Student: What is the target, and what is its binding site like?

Tutor: It is a YqcC family protein from Pseudomonadota, possibly just one domain. The site combines helices and loops, with aromatic and aliphatic side chains among charged ones.

Student: Here is the target: MRHREEIILQITDAIEGELRRLELWELHTPAPEALLSEQPFCFDTLTFTQWLQWIFLVRVRKTITNGLPLPTRSDIHPLAEHVFADLDFDSAALLKSIKRFDRAISQSPDDTGSP

And here is the starting design, a 94-residue minibinder: DLDKKDKKKRKERLKELALRFFAKLMRALETIREEAKKNGGKYTESLKEEIAEIKEEFMKEFKKVLRDLGVDDKDIDEIFDEVEKIFENAAFAQ

Predicted complex (target, then binder):
């Protein structure tokens, strides 16, 4: 596993930690129908934090552990800012972790692999 | 180059407007998601139709707001392209 992928996994742990601290982490999976939405972020069937837990974190972790290529760009933070602005909870650390994820994904892989 | 800078600023403002609308759309669907949750997570055909109507109405209102702000149809198409890029760039949102 590359150093960049280790950092990304640590960021996913931080995102999960914030979801748990904020009492947004769900114990029971949504109905399968809700997880199969064809809409971006499953916006018709999932809240944004449900999408983070059940779609986003699952896919990122699976991609890294299976040795599959990560996307080359990520820009989740701007939407997260607008979604959380209307909610009454302490989102600052969660937003920071999401921004760290976007930056880590957008970082060139060649920079981290240089001897 | 001022023209390049001005076009980039306009694009970012239109992107921000689009993101605000999507956040509002997500909130508007909260009642339907709560109803599905009470129904064992099942999305009945009635709920699916209501989602489609709300989504369609929001997209219609969004286009109206853009036109009222003086955004022509070409620029409206650009805004939807920018929003799609956000989703494509959101790792796994597609």
């Amino acid at each position: 596993m590359r150093h960049r992928e280790e950092i990304i996994l640590q960021i996913t742990d931080a995102i999960e930690g914030e979801l748990r601290r904020l009492e947004l982490w769900e114990l029971h999976t949504p109905a399968p129908e809700a997880l199969l939405s064809e809409q971006p972020f499953c916006f018709d069937t999932l809240t944004f934090t449900q999408w983070l837990q059940w779609i986003f974190l699952v896919r990122v972790r699976k991609t890294i552990t299976n040795g599959l290529p990560l996307p080359t760009r990520s820009d989740i933070h701007p939407l997260a800012e607008h979604v959380f602005a209307d909610l009454d909870f302490d989102s600052a650390a969660l937003l920071k972790s999401i921004k760290r994820f976007d930056r880590a994904i957008s970082q060139s892989p060649d920079d981290t692999g240089s001897p | 180059d001022l023209d390049k800078k001005d076009k980039k600023k306009r694009k970012e403002r239109l992107k921000e407007l689009a993101l605000r609308f999507f956040a509002k759309l997500m909130r508007a669907l909260e009642t339907i998601r709560e109803e599905a949750k009470k129904n064992g997570g099942k999305y009945t055909e009635s709920l699916k139709e209501e989602i489609a109507e709300i989504k369609e109405e929001f997209m219609k209102e969004f286009k109206k707001v853009l036109r009222d702000l003086g955004v022509d149809d070409k620029d409206i198409d650009e805004i939807f392209d920018e929003v799609e890029k956000i989703f494509e760039n959101a790792a796994f949102a597609q």

Tutor: All structures here are computed, as is every judgment of whether an edit strengthens, weakens or preserves binding. Each variant is compared with the parent sequence, the best design so far.

Student: In helix 3, binder A90 rests against target F41. With A to L at position 90, should we expect improvement?

Tutor: No, expect a decline. No reliable pose emerges, so the new contacts are unknown. Leucine may be too bulky for the space beside F41.

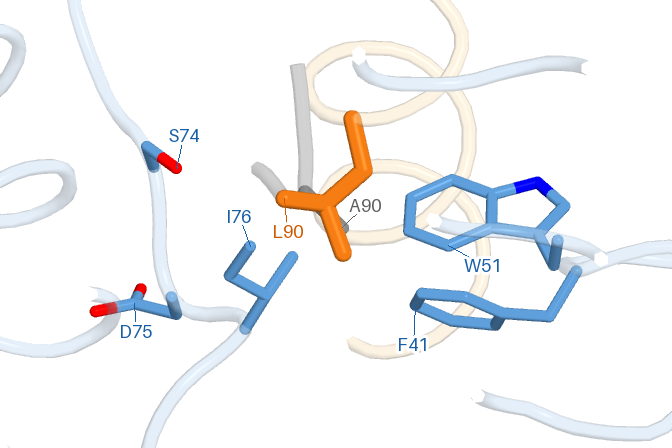
A to L at position 90 near target F41 and W51, with the old side chain gray, the new one orange and target residues blue. These views use one predicted model apiece and draw its polar contacts as dashes; the description keeps to bonds found in a majority of the models.

Student: Binder R27, in helix 1, forms a salt bridge with target D86. Is R to T at position 27 predicted to bind tighter, looser or the same?

Tutor: Looser, and the model cannot place the binder with confidence. Threonine is short and uncharged, so it presumably cannot replace arginine's pairing with the aspartate.

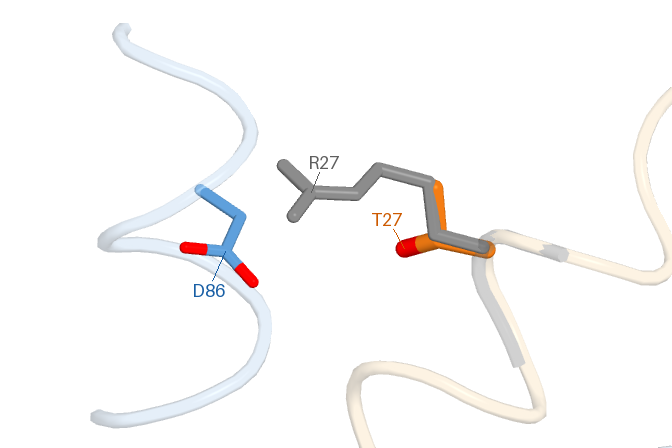
R to T at position 27, with target D86.

Student: Binder K48, in helix 2, pairs with target E33. Does K to L at position 48 outperform the parent sequence?

Tutor: No, it is predicted to underperform, with an uncertain pose. Leucine cannot form a salt bridge and may be poorly suited to these polar surroundings.

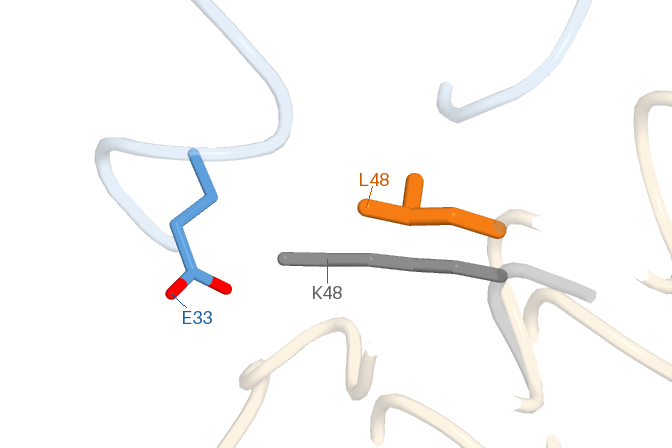
K to L at position 48, with target E33.

Student: Binder N89, in helix 3, lies against target R73. What happens with N to G at position 89?

Tutor: Predicted binding is roughly unchanged, so the parent sequence stays. The glycine only grazes target W51, while binder F22 picks up target F43 and L79, and binder A93 reaches target F56. Those gains may offset the lost side chain.

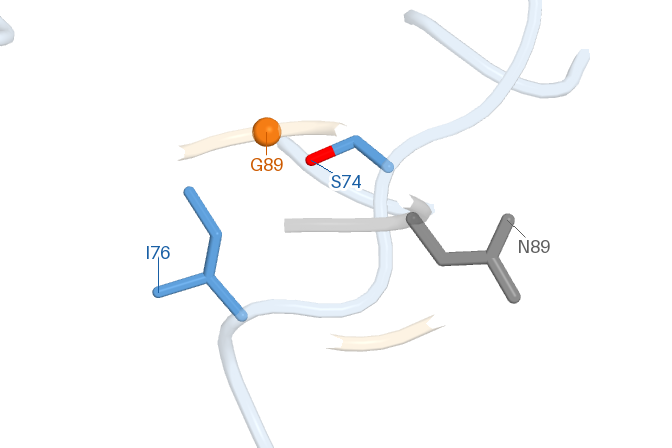
N to G at position 89, with target S74 and I76.

Student: Binder F92, in helix 3, contacts target R59, V60 and P71, and its backbone hydrogen-bonds to R59. Does F to K at position 92 improve on the parent sequence?

Tutor: No, predicted binding declines sharply, leaving no trustworthy pose. Lysine would bring a positive charge into a largely nonpolar pocket beside an arginine, which is probably costly.

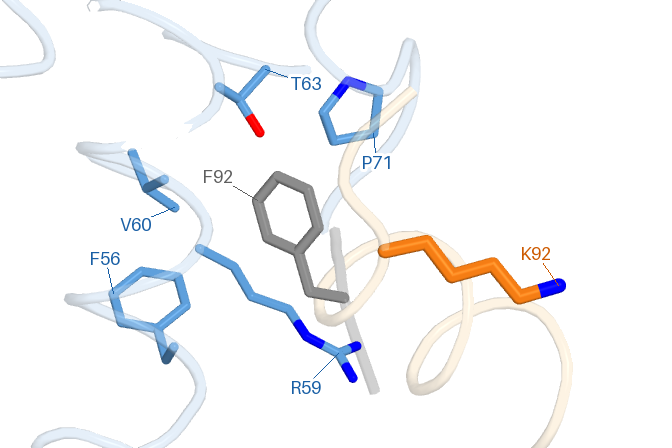
F to K at position 92, with target F56, R59, V60 and P71.

Student: Where does F to L at position 92, replacing that same ring, land relative to the parent sequence?

Tutor: Below it in the predictions, again without a settled pose. Nonpolar character alone seems insufficient, perhaps because leucine lacks the ring's broad, flat surface.

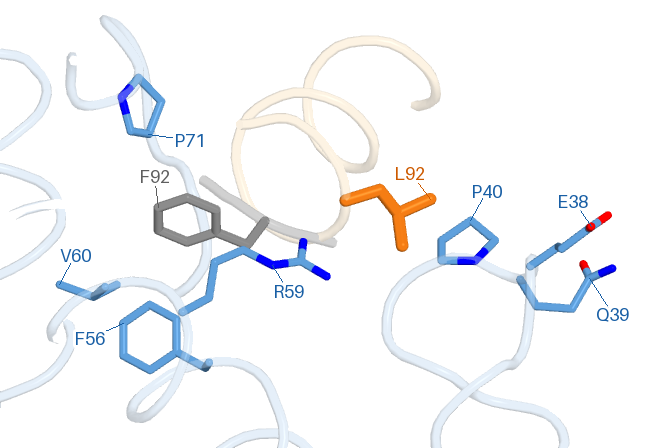
F to L at position 92, with target R59, V60 and P71.

Student: Should we expect improvement from F to S at position 92?

Tutor: No, expect a decline, with the binder's placement in doubt. Small, polar serine would probably leave the pocket around target V60 and P71 unfilled.

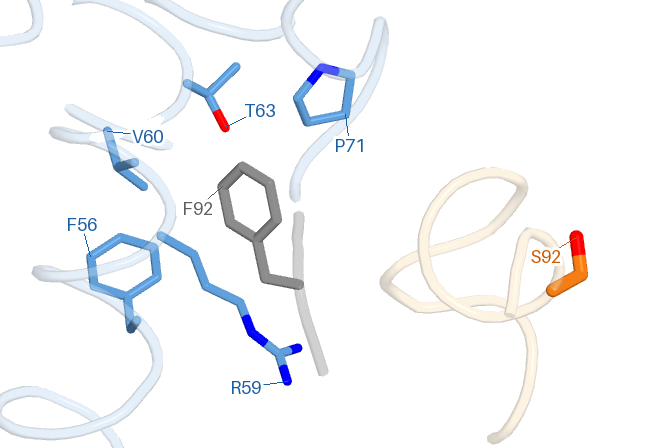
F to S at position 92, with target R59, V60 and P71.

Student: In helix 1, binder R20 touches target H82, and binder A23 touches H82 and V83. What is the verdict on R to K at position 20 together with A to V at position 23?

Tutor: Much tighter, by prediction, and this becomes the parent sequence. Both residues keep their partners. Binder F22 gains target F43 and L79, and binder A91 gains target P71, although binder K48 loses its salt bridge. Valine may fill the space by H82 and V83 more snugly, but neither edit can be credited alone.

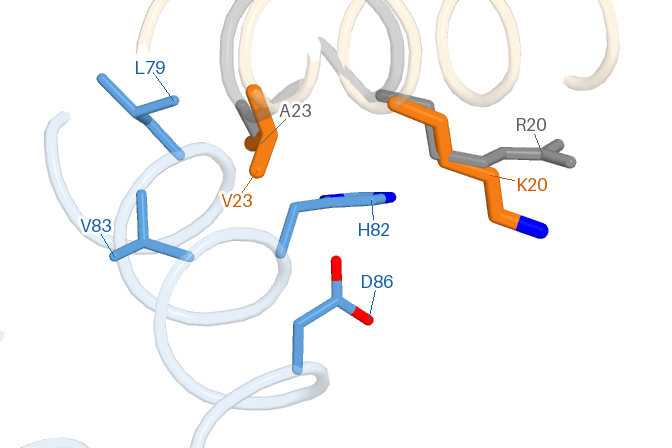
R to K at position 20 and A to V at position 23, with target L79, H82, V83 and D86.

Student: The binder's last residue, Q94, hydrogen-bonds through its backbone to target R59. Does Q to N at position 94 outperform the new parent sequence?

Tutor: No, it underperforms in the modelling. The backbone bond persists and binder K48 regains target E33, while binder A91 loses target S74. These contacts don't clearly explain the decline.

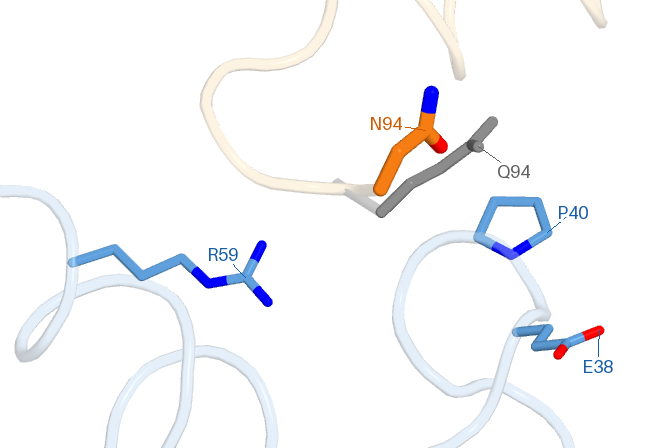
Q to N at position 94, with target E38, P40 and R59.

Student: Binder F92 now contacts target F56, R59, V60 and P71. What happens with F to M at position 92?

Tutor: Predicted binding gets far weaker. Methionine keeps only V60 and P71. Binder A91 loses target P71 and S74, and binder A93 loses its backbone hydrogen bond with target F41. The rigid ring probably helps seat this whole end of the helix.

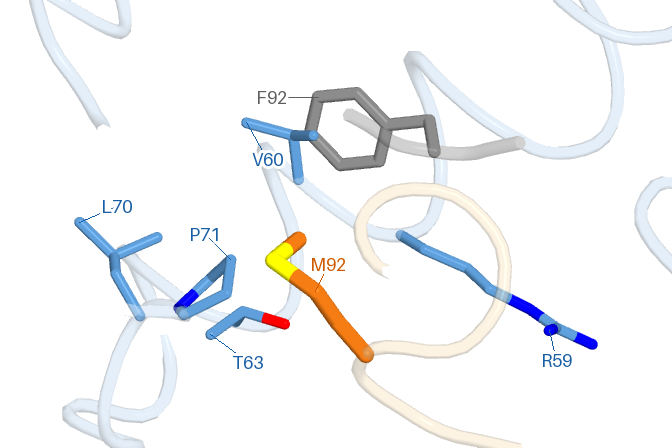
F to M at position 92, with target R59, V60 and P71.

Student: Binder A93, in helix 3, touches target F41, and their backbones share a hydrogen bond. Does A to W at position 93 improve on the parent sequence?

Tutor: Yes, predicted binding improves, and the edit is carried forward. Tryptophan contacts target F56, R59, V60, P71 and F101, largely the pocket binder F92 has been using. Nearby contacts rearrange: binder F92 leaves R59, binder I86 meets target F41, and binder N89 hydrogen-bonds to target R73's backbone. The larger ring likely fills the pocket more completely.

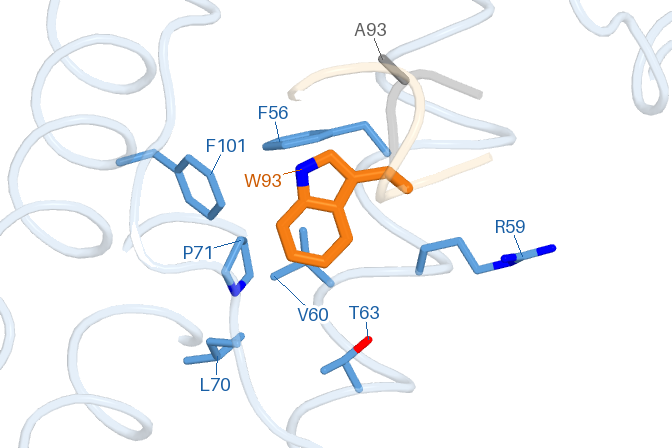
A to W at position 93, with target F56, R59, V60, P71 and F101.

Student: Binder G41, in a loop, just brushes target A31 and E33. Binder Q94 now hydrogen-bonds to target W51 and the backbone of target S37, Q39, F41 and C42. Where does G to R at position 41 with Q to N at position 94 land?

Tutor: Far below the parent sequence, as modelled. The arginine finds no lasting partner. Asparagine keeps the Q39 and W51 bonds and adds a backbone bond to target R59, but loses the rest. Its shorter reach may hurt, as may losing glycine's flexibility; their shares cannot be separated.

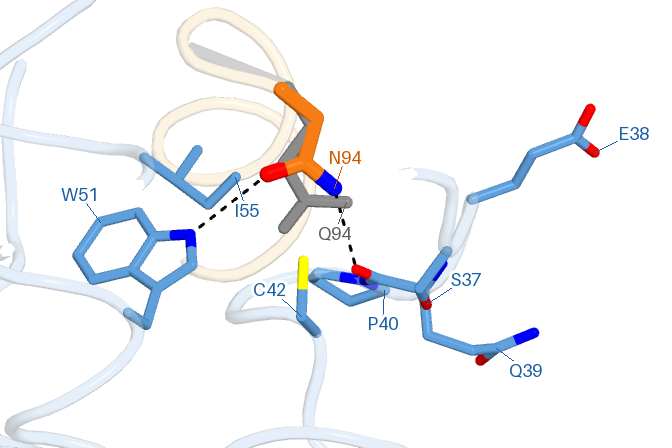
Q to N at position 94, with target S37, Q39, C42 and W51.

Student: Binder L29, in helix 1, sits against target F43 and D44. Should we expect improvement from L to S at position 29?

Tutor: Yes, improvement is expected, making this the parent sequence. Serine still touches F43 and now hydrogen-bonds to its backbone. Binder F22 gains target P40, and binder M26 gains target L79 and V83, though binder N89 loses some contacts. A small polar residue seems to suit this loop edge, perhaps letting the helix settle closer.

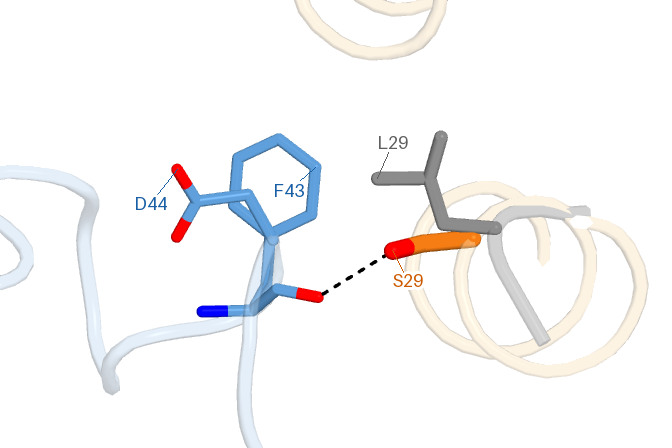
L to S at position 29, with target F43 and D44.

Student: One turn away, binder L25 also touches target F43. What is the verdict on L to K at position 25?

Tutor: Much looser, the predictions say. Lysine still meets F43, but binder E30 loses target T47, and binder R33 loses its bond to target L46's backbone. A charged side chain probably covers the ring poorly and unsettles neighbouring contacts.

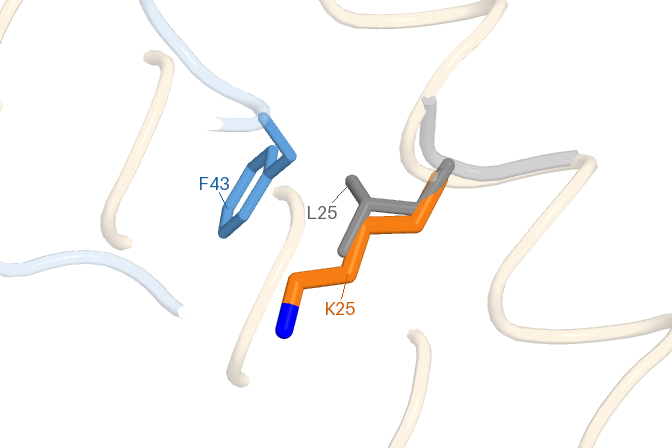
L to K at position 25, with target F43.

Student: Binder K85, in helix 3, has no consistent contact with the target. Does K to Q at position 85 outperform the parent sequence?

Tutor: No, predicted performance is on par, and the edit is not kept. Glutamine makes no steady contact either, so this position probably lies outside the interface.

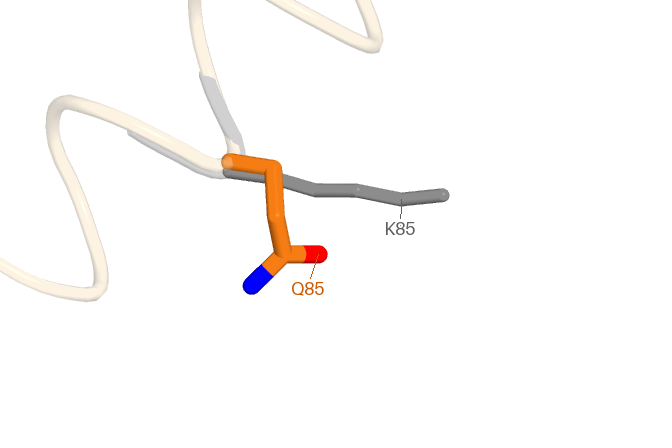
K to Q at position 85, with no target residue close enough to draw.

Student: Binder E30, in helix 1, contacts target T47. Binder Q94 touches target C42 and bonds to target W51 and the backbone of S37, Q39 and F41. What happens with E to Q at position 30 plus Q to N at position 94?

Tutor: Binding is predicted to weaken. Binder Q30 hardly reaches T47. Binder N94 keeps Q39 and W51 and gains a backbone bond to target R59, but loses S37, F41 and C42. Either edit could contribute.

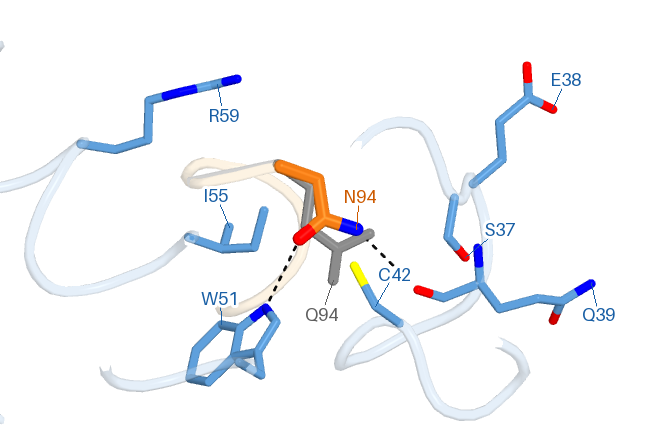
Q to N at position 94, with target S37, Q39, C42, W51 and R59.

Student: Does Q to N at position 94 alone, starting from those same contacts, improve on this parent sequence?

Tutor: No, predicted binding declines. Asparagine bonds to target W51 and, through its backbone, R59, but loses the target's loop. Being one carbon shorter, it probably cannot span both W51 and the loop as well. This edit could therefore explain the previous decline by itself.

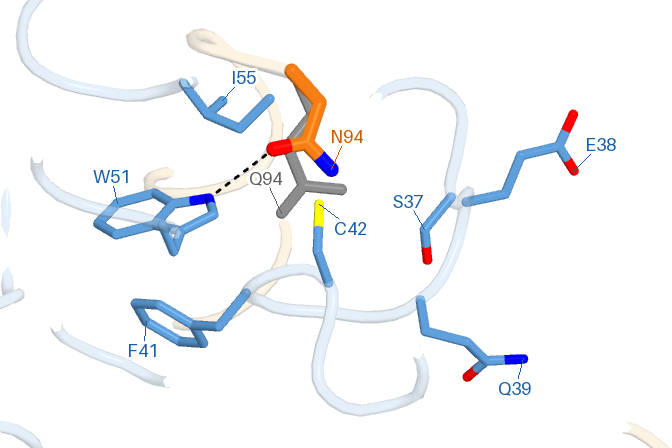
Q to N at position 94, with target S37, Q39, F41, C42 and W51.

Student: Which design is best overall?

Tutor: The one carrying R to K at position 20, A to V at position 23, L to S at position 29 and A to W at position 93. It is predicted to bind far better than the start, with a confidently modelled interface: DLDKKDKKKRKERLKELALKFFVKLMRASETIREEAKKNGGKYTESLKEEIAEIKEEFMKEFKKVLRDLGVDDKDIDEIFDEVEKIFENAAFWQ

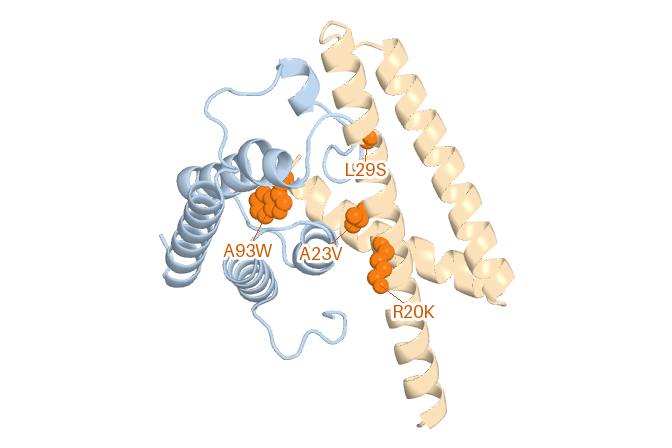
The final complex, with the target pale blue, the binder pale orange and side chains that differ from the start as orange spheres.

Student: What does this target want from a binder?

Tutor: The predictions favor aromatic rings at the end of helix 3, with binder W93 in the pocket of target F56, R59, V60, P71 and F101, and binder F92 against P71. They favor a small residue at binder position 90, and glutamine at 94 to reach target W51 and the loop from S37 to C42.

On helix 1, they favor nonpolar binder F22, V23, L25 and M26 across target F43, L79, H82 and V83, with V23 supported only in combination with K20. Binder position 27 suits arginine near target D86, and 29 suits serine bonding to target F43's backbone.

They disfavor lysine at binder position 25, threonine at 27, leucine at 48 or 90, asparagine at 94, and every replacement tried for the ring at 92.